Substitutions in an antibody Fv against the TxlA thioredoxin domain

The target was the thioredoxin domain of the thiol:disulfide interchange protein TxlA homolog from Synechocystis sp.

Target sequence: SLEAQAQRAIPLATALDNGRPTLVEFYADWCTSCQAMAPDLAELKKNYGGSVNFAMLNVDNNKWLPEVLRYRVDGIPHFVYLDDTGTAIAESIGEQPLRVLEQNITALVA

Starting Fv, with VH and VL each numbered sequentially: VH: EVQLVQSGAEVKKPGESLKISCKASGYLRTFPGMGWVRQMPGKGLEWMGIILHFDTEIRYSPSFQGQVTISADKSISTAYLQWSSLKASDTAMYYCARGFFNPSLLFYWGQGTLVTVSS VL: DIQMTQSPSSLSASVGDRVTITCQASQDISDYLNWYQQKPGKAPKLLIYDADSLHTGVPSRFSGSGSGTDFTLTISSLQPEDIATYYCQQAYSIDHLTFGQGTKVEIK

Co-folded model of the target and the binder:
């Protein structure tokens, strides 16, 4: 579930410090599109979690307001792909097919 | 950038109906809701209530429950505040305000709509 | 309802003075306290969220502190453009947002 994924997600600070690329998901508990994508993200984490961090930032938590503004998040779900130095190299906006997310994730690890 | 643009000032008589509007200009893919704040002349800010689009819920402050109607038209990104029968005590400035995503943080504010109710 | 009480209700100070405004909640609201500035004839604008986080573009002379029931807004060196009424607002419960009664700040 989306809630269970968020509970287990790596803290962003830890993700940015461990030398791996990161997929950042901006979400909220009320977001039905985020809930619909949760099974696909679980599959990606299963397949790529050893090489890619999967961080989740709840937009209802005001501590993430700087990140929301930095990446111009104007709706959810919103995905930012960070390379191993923490530099954003791509984004996916709105509900996306699994193949699109996977394509960007494979580009991160290549 | 999101802007909240409210309808113009109104001068009304007691007993008349009124519906004022607040339009969000600029695009947000998600419309998390719109709150309303009253400010009577020379007084402070009073929370009136909010319409939450995500769960289609309207939540009124107890002082305003049954006194006004909050509504919205999502297709044109517009929220409304409405009275069926105005009283002189409804004379005030009315602001719409909303959060970015969190509805309890009033990040965006409209310019205000002055409503004057007098005989 | 969570009641918010501000002190003082008004104050006059000179340019350059340190100004302190307090806000007290009727129950523990953790750090879910926001501050707004309303200049004469204008809509309010956000200054500080979550007790101590300065909103982007707000001058650094503004700061917030506190948690639980007692919160403070400080202007370290008052400027003429800071003439305004300042409001605290609890964000602990989305169902029951409430504002303090406001603190009017004037220049002597």
């Amino acid at each position: 579930s989306l809630e269970a994924q968020a509970q287990r997600a790596i803290p962003l600070a830890t993700a940015l410090d461990n030398g791996r690329p990161t997929l950042v998901e901006f979400y909220a508990d009320w977001c039905t599109s985020c809930q619909a994508m949760a099974p696909d993200l679980a599959e990606l984490k299963k397949n790529y979690g050893g090489s890619v961090n999967f961080a989740m930032l709840n937009v209802d938590n005001n501590k993430w307001l700087p990140e929301v503004l930095r990446y111009r998040v104007d709706g959810i779900p919103h995905f930012v792909y960070l390379d191993d130095t923490g530099t954003a190299i791509a984004e996916s906006i709105g509900e996306q097919p699994l193949r699109v997310l996977e394509q960007n994730i494979t580009a991160l690890v290549a | 950038e999101v802007q909240l643009v409210q309808s113009g000032a109104e001068v009304k008589k007691p007993g008349e109906s009124l519906k004022i509007s607040c339009k969000a200009s600029g695009y947000l893919r998600t419309f998390p809701g719109m709150g309303w704040v009253r400010q009577m002349p020379g007084k402070g800010l009073e929370w009136m209530g909010i319409i939450l689009h995500f769960d289609t819920e309207i939540r009124y402050s107890p002082s305003f429950q049954g006194q006004v109607t909050i509504s919205a038209d999502k297709s044109i990104s517009t929220a409304y505040l409405q009275w069926s029968s105005l009283k002189a005590s409804d004379t005030a400035m009315y602001y719409c305000a909303r959060g970015f995503f969190n509805p309890s943080l009033l990040f965006y504010w409209g310019q205000g709509t002055l409503v004057t109710v007098s005989s | 309802d969570i009641q918010m009480t501000q002190s003082p209700s008004s104050l006059s100070a000179s340019v350059g003075d340190r100004v302190t405004i307090t806000c007290q909640a009727s129950q523990d609201i953790s750090d879910y306290l926001n501050w707004y500035q309303q200049k004469p004839g204008k809509a309010p604008k956000l200054l500080i969220y979550d007790a101590d986080s300065l909103h982007t573009g707000v001058p650094s002379r503004f700061s917030g502190s506190g948690s639980g029931t007692d919160f403070t807004l400080t202007i370290s060196s008052l400027q003429p453009e800071d003439i305004a009424t300042y409001y605290c607002q609890q964000a602990y419960s989305i169902d029951h947002l409430t504002f303090g009664q406001g603190t009017k700040v004037e220049i002597k």

All structures and binding outcomes described here were computed, and none was measured.

1. With leucine in place of both VH Arg29 and VH Phe101, and asparagine in place of VL Tyr49, the target was predicted to be bound less well than by the parent, the starting Fv. Arg29 had formed a salt bridge with target Asp74, and Tyr49 had rested against target Asn62 and Leu65. Phe101 had nestled among target Val59, Val68 and Val73 through Ile76. The mutant could not be placed reliably, and no single substitution could be blamed.

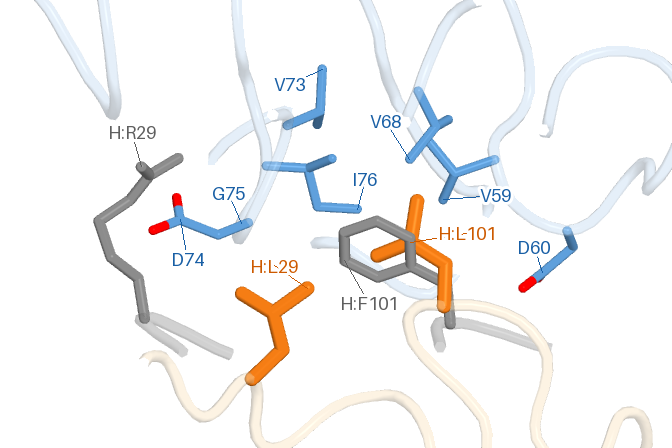
Leucines in place of VH Arg29 and Phe101, overlaid on the parent's pose near target Val59, Val68 and Asp74, with old side chains gray, new ones orange and target residues blue. Throughout, dashed lines are the polar contacts of just the one model drawn; only those that persist from model to model count as bonds in the text.

2. Given lysine in place of both VH Leu28 and VH Thr30, and tryptophan in place of VH Phe100, the Fv was expected to bind worse. In the parent, Leu28 touched target Asp74, Thr30 touched target Trp30, and Phe100 lay against target Val68 and Leu69. Added bulk or charge may have interfered, but the mutant's position was too uncertain to tell.

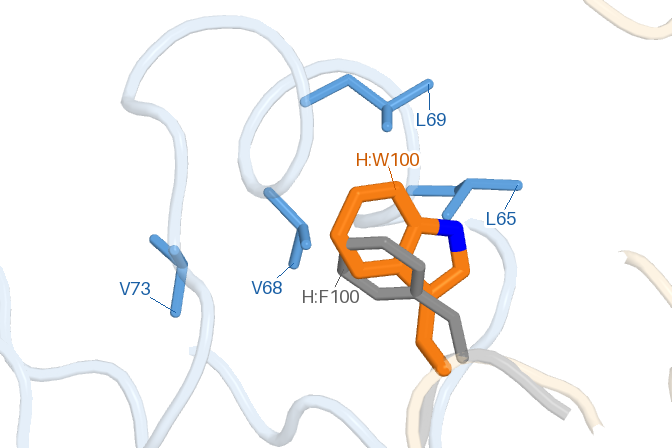
Tryptophan in place of VH Phe100, overlaid on the parent's pose near target Leu65, Val68 and Leu69.

3. In the mutant with valine in place of VH Phe100, predicted recognition of the target was better, and it became the parent. The ring had contacted target Val68 and Leu69, whereas valine met Leu65 on the same helix. This suggested that a compact hydrophobic side chain fitted that nonpolar surface more comfortably than an aromatic one.

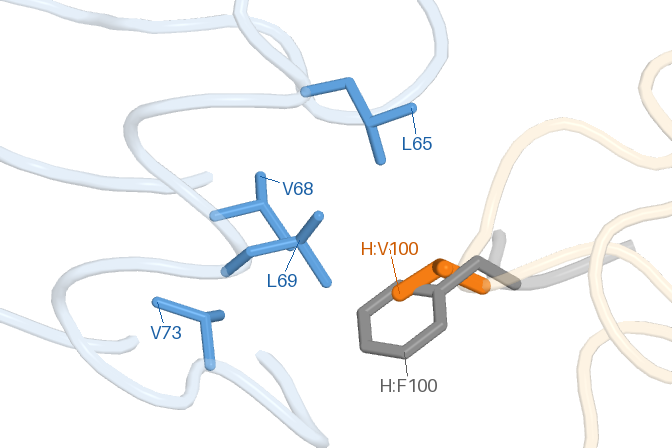
Valine in place of VH Phe100, with target Leu65, Val68 and Leu69.

4. The mutant with glycine in place of VH Val100 and threonine in place of VH Phe101 was dropped, as its predicted binding was far worse. No dependable complex emerged. Glycine removed the side chain that had met target Leu65, and threonine offered much less surface to the hydrophobic patch around target Val59 and Ile76. Either loss could have mattered.

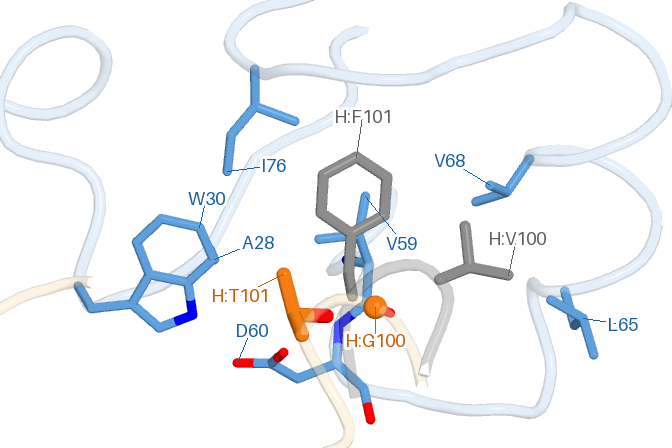
Glycine and threonine in place of VH Val100 and Phe101, overlaid on the parent's pose near target Val59, Leu65 and Ile76.

5. With leucine in place of VH Pro103, the target was predicted to be bound less well than by the parent. Neither residue touched the target consistently, so contacts did not explain the result. Proline restricts the backbone and may have helped hold neighboring VH Phe101 and Asn102 in position.

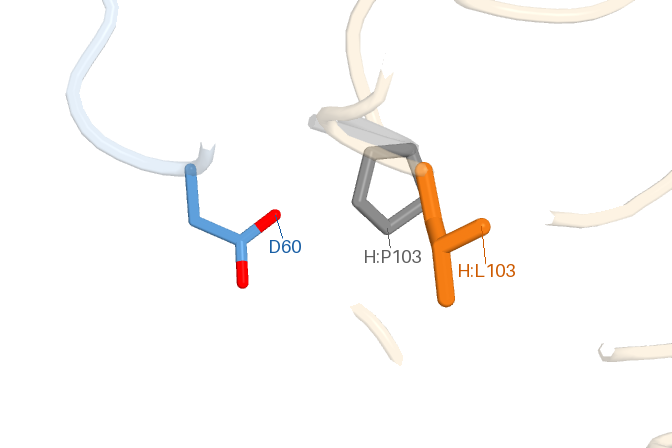
Leucine in place of VH Pro103, with target Asp60.

6. Given asparagine in place of VH Phe101, the Fv was expected to bind far worse. The mutant had no trustworthy placement on the target. This substitution isolated the importance of Phe101: a small polar amide was presumably a poor replacement for a ring lying among target Val59, Val68, Val73 and Ile76.

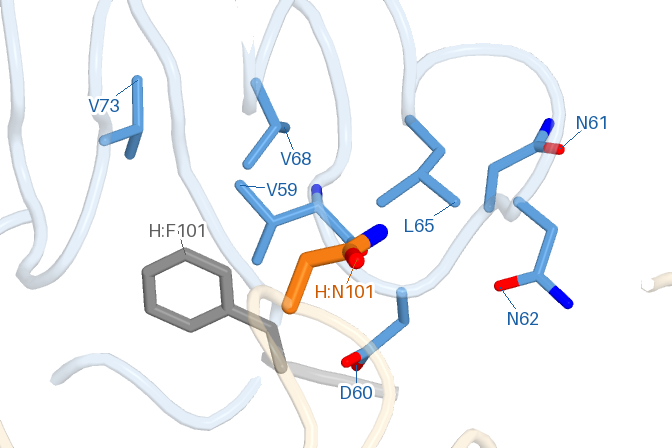
Asparagine in place of VH Phe101, with target Val59, Asn62, Val68 and Val73.

7. In the mutant with aspartate in place of VH Tyr27 and tryptophan in place of VH His53, predicted recognition was far poorer. In the parent, Tyr27 leaned on target Asp74 and His53 on target Trp30. Repulsion between the aspartates or crowding between the tryptophans was plausible, but no reliable structure was available to distinguish them.

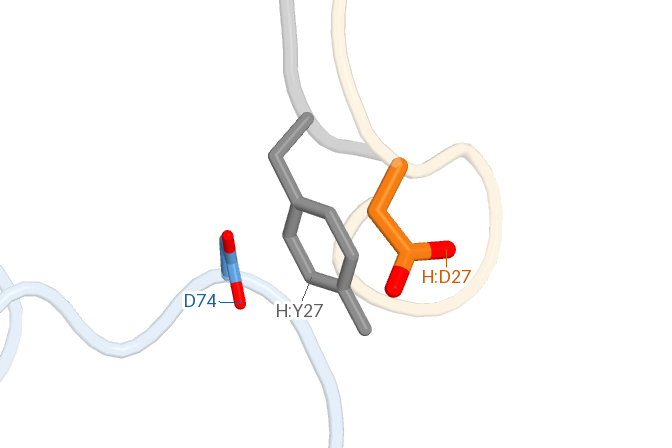
Aspartate in place of VH Tyr27, overlaid on the parent's pose near target Asp74.

8. The mutant with leucine in place of VH Arg29 and proline in place of VH Asn102 was discarded, with far worse computed binding. Arg29 had supplied a salt bridge to target Asp74 and a hydrogen bond to the target Gly75 backbone. Asn102 had hydrogen-bonded to target Asn62 and the target Asp60 backbone. Neither new side chain could form such bonds, a possible explanation, although the mutant's binding geometry remained unresolved.

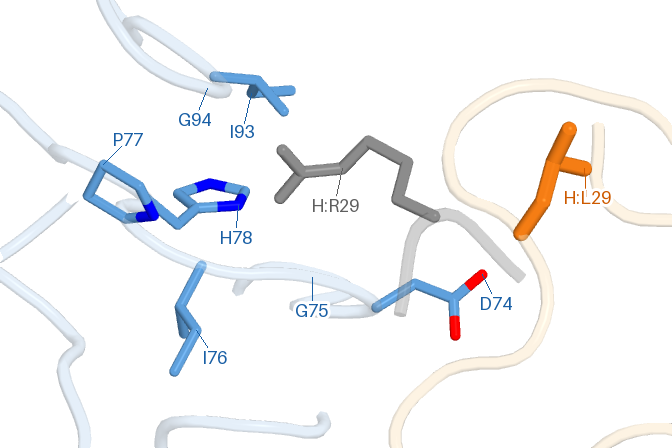
Leucine in place of VH Arg29, with target Asp74, Gly75 and Ile93.

9. With leucine in place of VH Phe107 and serine in place of VL Asp52, the target was predicted to be bound better, and both substitutions were carried forward. Phe107 had touched target Leu65 and Leu69. Leucine kept only the Leu69 contact, while VH Val100 shifted from target Leu65 to Val68. VL position 52 made no lasting contact before or after. The smaller leucine may have let CDR-H3 settle against the helix, but its effect was not separated from the serine's.

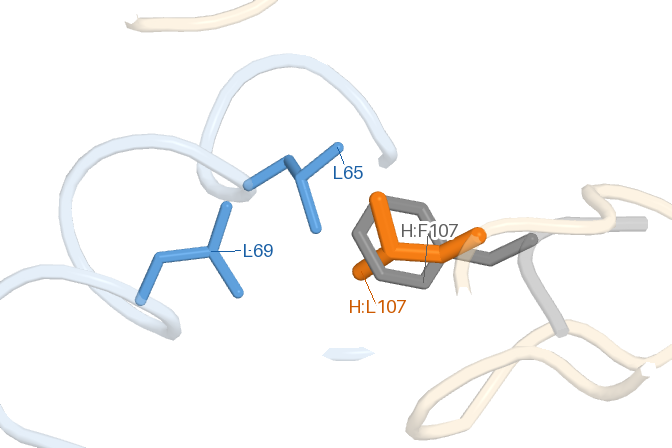
Leucine in place of VH Phe107, with target Leu65 and Leu69.

10. Given tyrosine in place of VH Gly33, glutamate in place of VL Tyr32 and proline in place of VL His96, the Fv was expected to bind better, and it became the parent. None of these residues, old or new, engaged the target steadily. Elsewhere, VH Thr30 gained hydrogen bonds to target Asp74 through its backbone and side chain, while VH Tyr27 lost its contact with that residue. The benefit may therefore have come indirectly, through loop positioning.

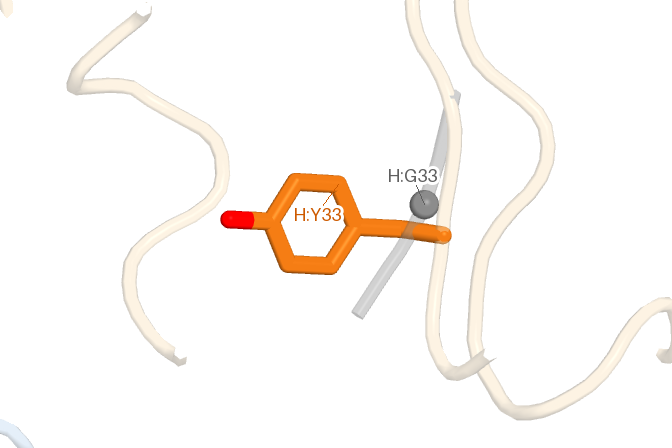
Tyrosine in place of VH Gly33, with no target residue near enough to be drawn.

11. In the mutant with arginine in place of VH Tyr27, lysine in place of VH Arg29 and proline in place of VH Asn102, predicted recognition was poorer. Arg27 gained a salt bridge to target Asp74 and a hydrogen bond to the target Arg72 backbone. However, VH positions 29 and 30 lost their hydrogen bonds to Asp74, and Pro102 rested on target Asp60 without the former bond to target Asn62. The new interactions apparently did not make up for the losses.

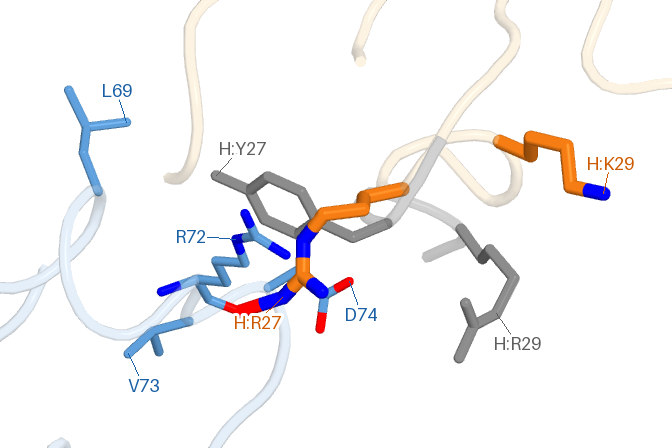
Arginine and lysine in place of VH Tyr27 and Arg29, with target Arg72 and Asp74.

12. The mutant with glycine in place of VH Tyr27, leucine in place of VH Val100 and asparagine in place of VH Leu107 was dropped for far worse predicted binding. The parent's residues had met target Arg72, Val68 and Leu69, respectively. Removing a ring, enlarging the valine or setting an amide against a hydrophobic helix could each have hurt, but the complex could not be modelled with confidence.

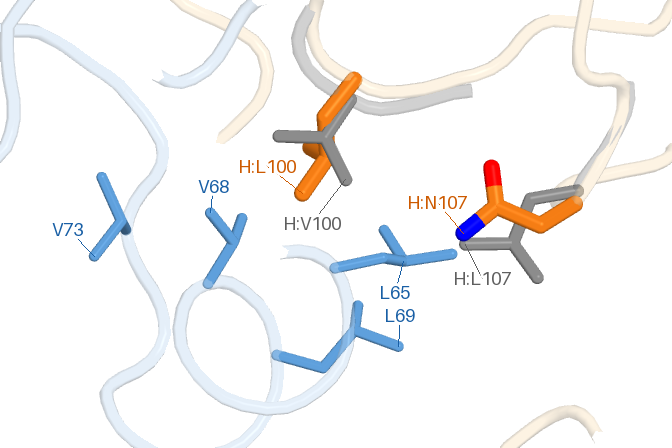
Leucine and asparagine in place of VH Val100 and Leu107, with target Leu65, Val68 and Leu69.

13. With isoleucine in place of VH Leu52 and aspartate in place of VL Ser93, the target was predicted to be bound about as well as by the parent, which was retained. Neither position held a persistent target contact in either design. VH Thr30 newly touched target Gly75 and VH Phe31 reached target Trp30, without evident benefit.

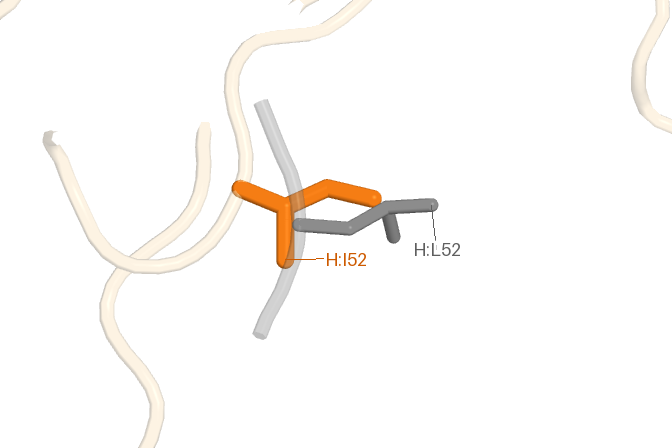
Isoleucine in place of VH Leu52, with no target residue close enough to appear.

14. Given valine in place of VH Phe101, glutamine in place of VL Asp50 and leucine in place of VL His55, the Fv was expected to bind far worse. Valine kept contact with target Val59, Val73 and Asp74 but lost Val68, Gly75 and Ile76, suggesting it was too small for the patch. Gln50 exchanged a hydrogen bond to target Asn62 for bonds to target Asn61 and the Lys63 backbone, while position 55 only grazed the target either way. Despite some new contacts elsewhere, VH Thr30 lost its bonds to target Asp74.

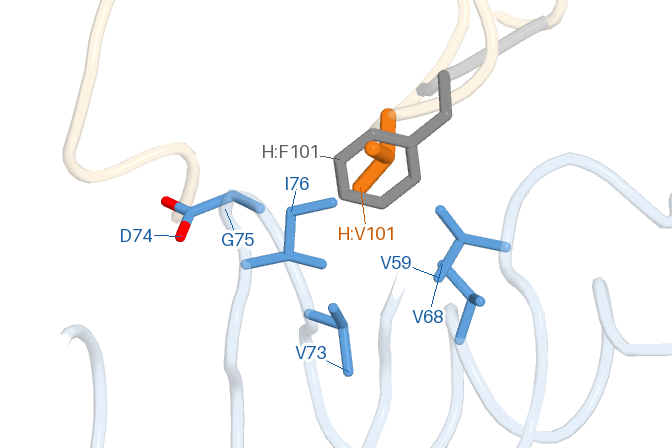
Valine in place of VH Phe101, with target Val59, Val68 and Val73 through Ile76.

15. In the mutant with lysine in place of VH Tyr27 and isoleucine in place of VH Phe101, predicted recognition was far poorer. Lysine gave up target Arg72 and merely brushed Asp74. Isoleucine reached target Val59, Asp74 and Gly75 but missed Val68, Val73 and Ile76. VH Leu28 and Thr30 also lost interactions with target Asp74, though other contacts formed. Hydrophobicity alone seemed insufficient at position 101, but the lysine may have shared responsibility.

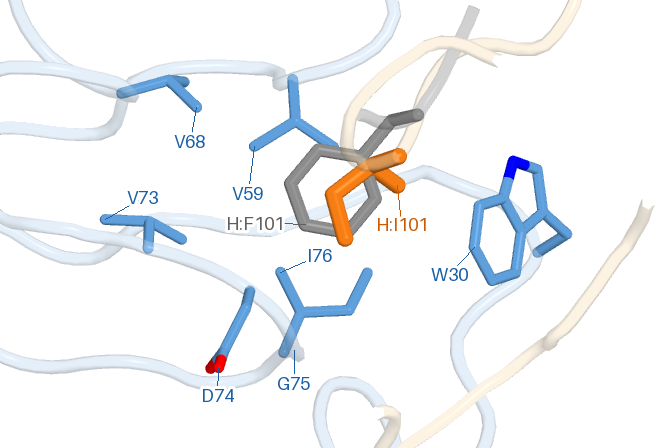
Isoleucine in place of VH Phe101, with target Val59, Val68 and Val73 through Ile76.

16. The mutant with asparagine in place of VH Tyr27 and isoleucine in place of VH Arg29 was set aside, with far worse computed binding. Asn27 only skimmed target Arg72, where tyrosine had rested, and Asp74. Position 29 lost its backbone hydrogen bond to target Asp74, and VH Thr30 lost its bonds there too. Because even backbone bonds disappeared, the substitutions had probably displaced CDR-H1.

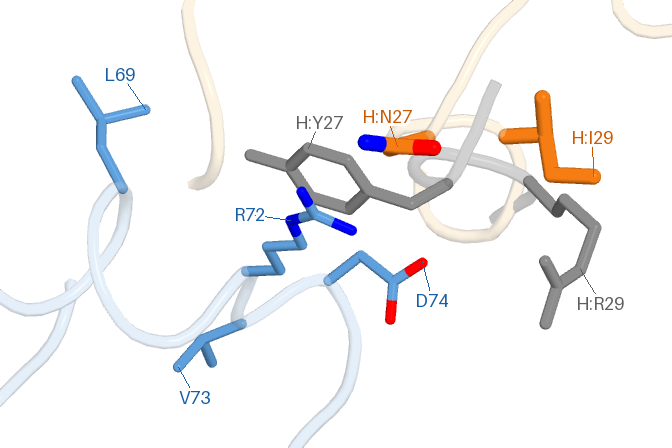
Asparagine and isoleucine in place of VH Tyr27 and Arg29, with target Arg72 and Asp74.

The best design was mutant 10, which had a confidently modelled interface and was predicted to bind far better than the starting Fv. Its VH carried tyrosine in place of Gly33, valine in place of Phe100 and leucine in place of Phe107. Its VL carried glutamate in place of Tyr32, serine in place of Asp52 and proline in place of His96.

Final Fv: VH: EVQLVQSGAEVKKPGESLKISCKASGYLRTFPYMGWVRQMPGKGLEWMGIILHFDTEIRYSPSFQGQVTISADKSISTAYLQWSSLKASDTAMYYCARGVFNPSLLLYWGQGTLVTVSS VL: DIQMTQSPSSLSASVGDRVTITCQASQDISDELNWYQQKPGKAPKLLIYDASSLHTGVPSRFSGSGSGTDFTLTISSLQPEDIATYYCQQAYSIDPLTFGQGTKVEIK

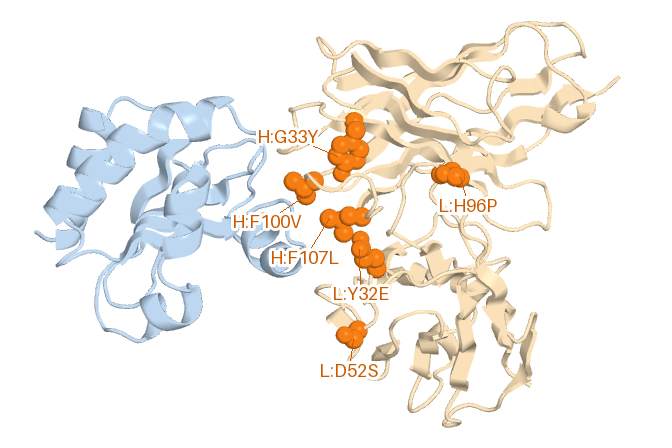
The whole final complex, with the target pale blue, the Fv pale orange and side chains that differ from the start as orange spheres.

The predictions favored phenylalanine at VH 101, spanning target Val59, Val68 and Val73 through Ile76. Beside it, they favored modest aliphatic side chains, VH Val100 and Leu107, against target Val68 and Leu69. Hydrogen bonds flanked this core: VH Arg29 and Thr30 held target Asp74, while VH Asn102 and VL Asp50 held target Asn62. The rings of VH Tyr27 and VL Tyr49 covered target Arg72 and Leu65, respectively.

The predictions disfavored smaller or polar residues at VH 101 and leucine in place of VH Pro103. Every mutant that replaced VH Tyr27, Arg29 or Asn102 also fared worse, although none of those substitutions was tested alone. Overall, the models preferred one aromatic anchor with compact hydrophobic neighbors, and loops that kept their hydrogen bonds to target Asp74 and Asn62.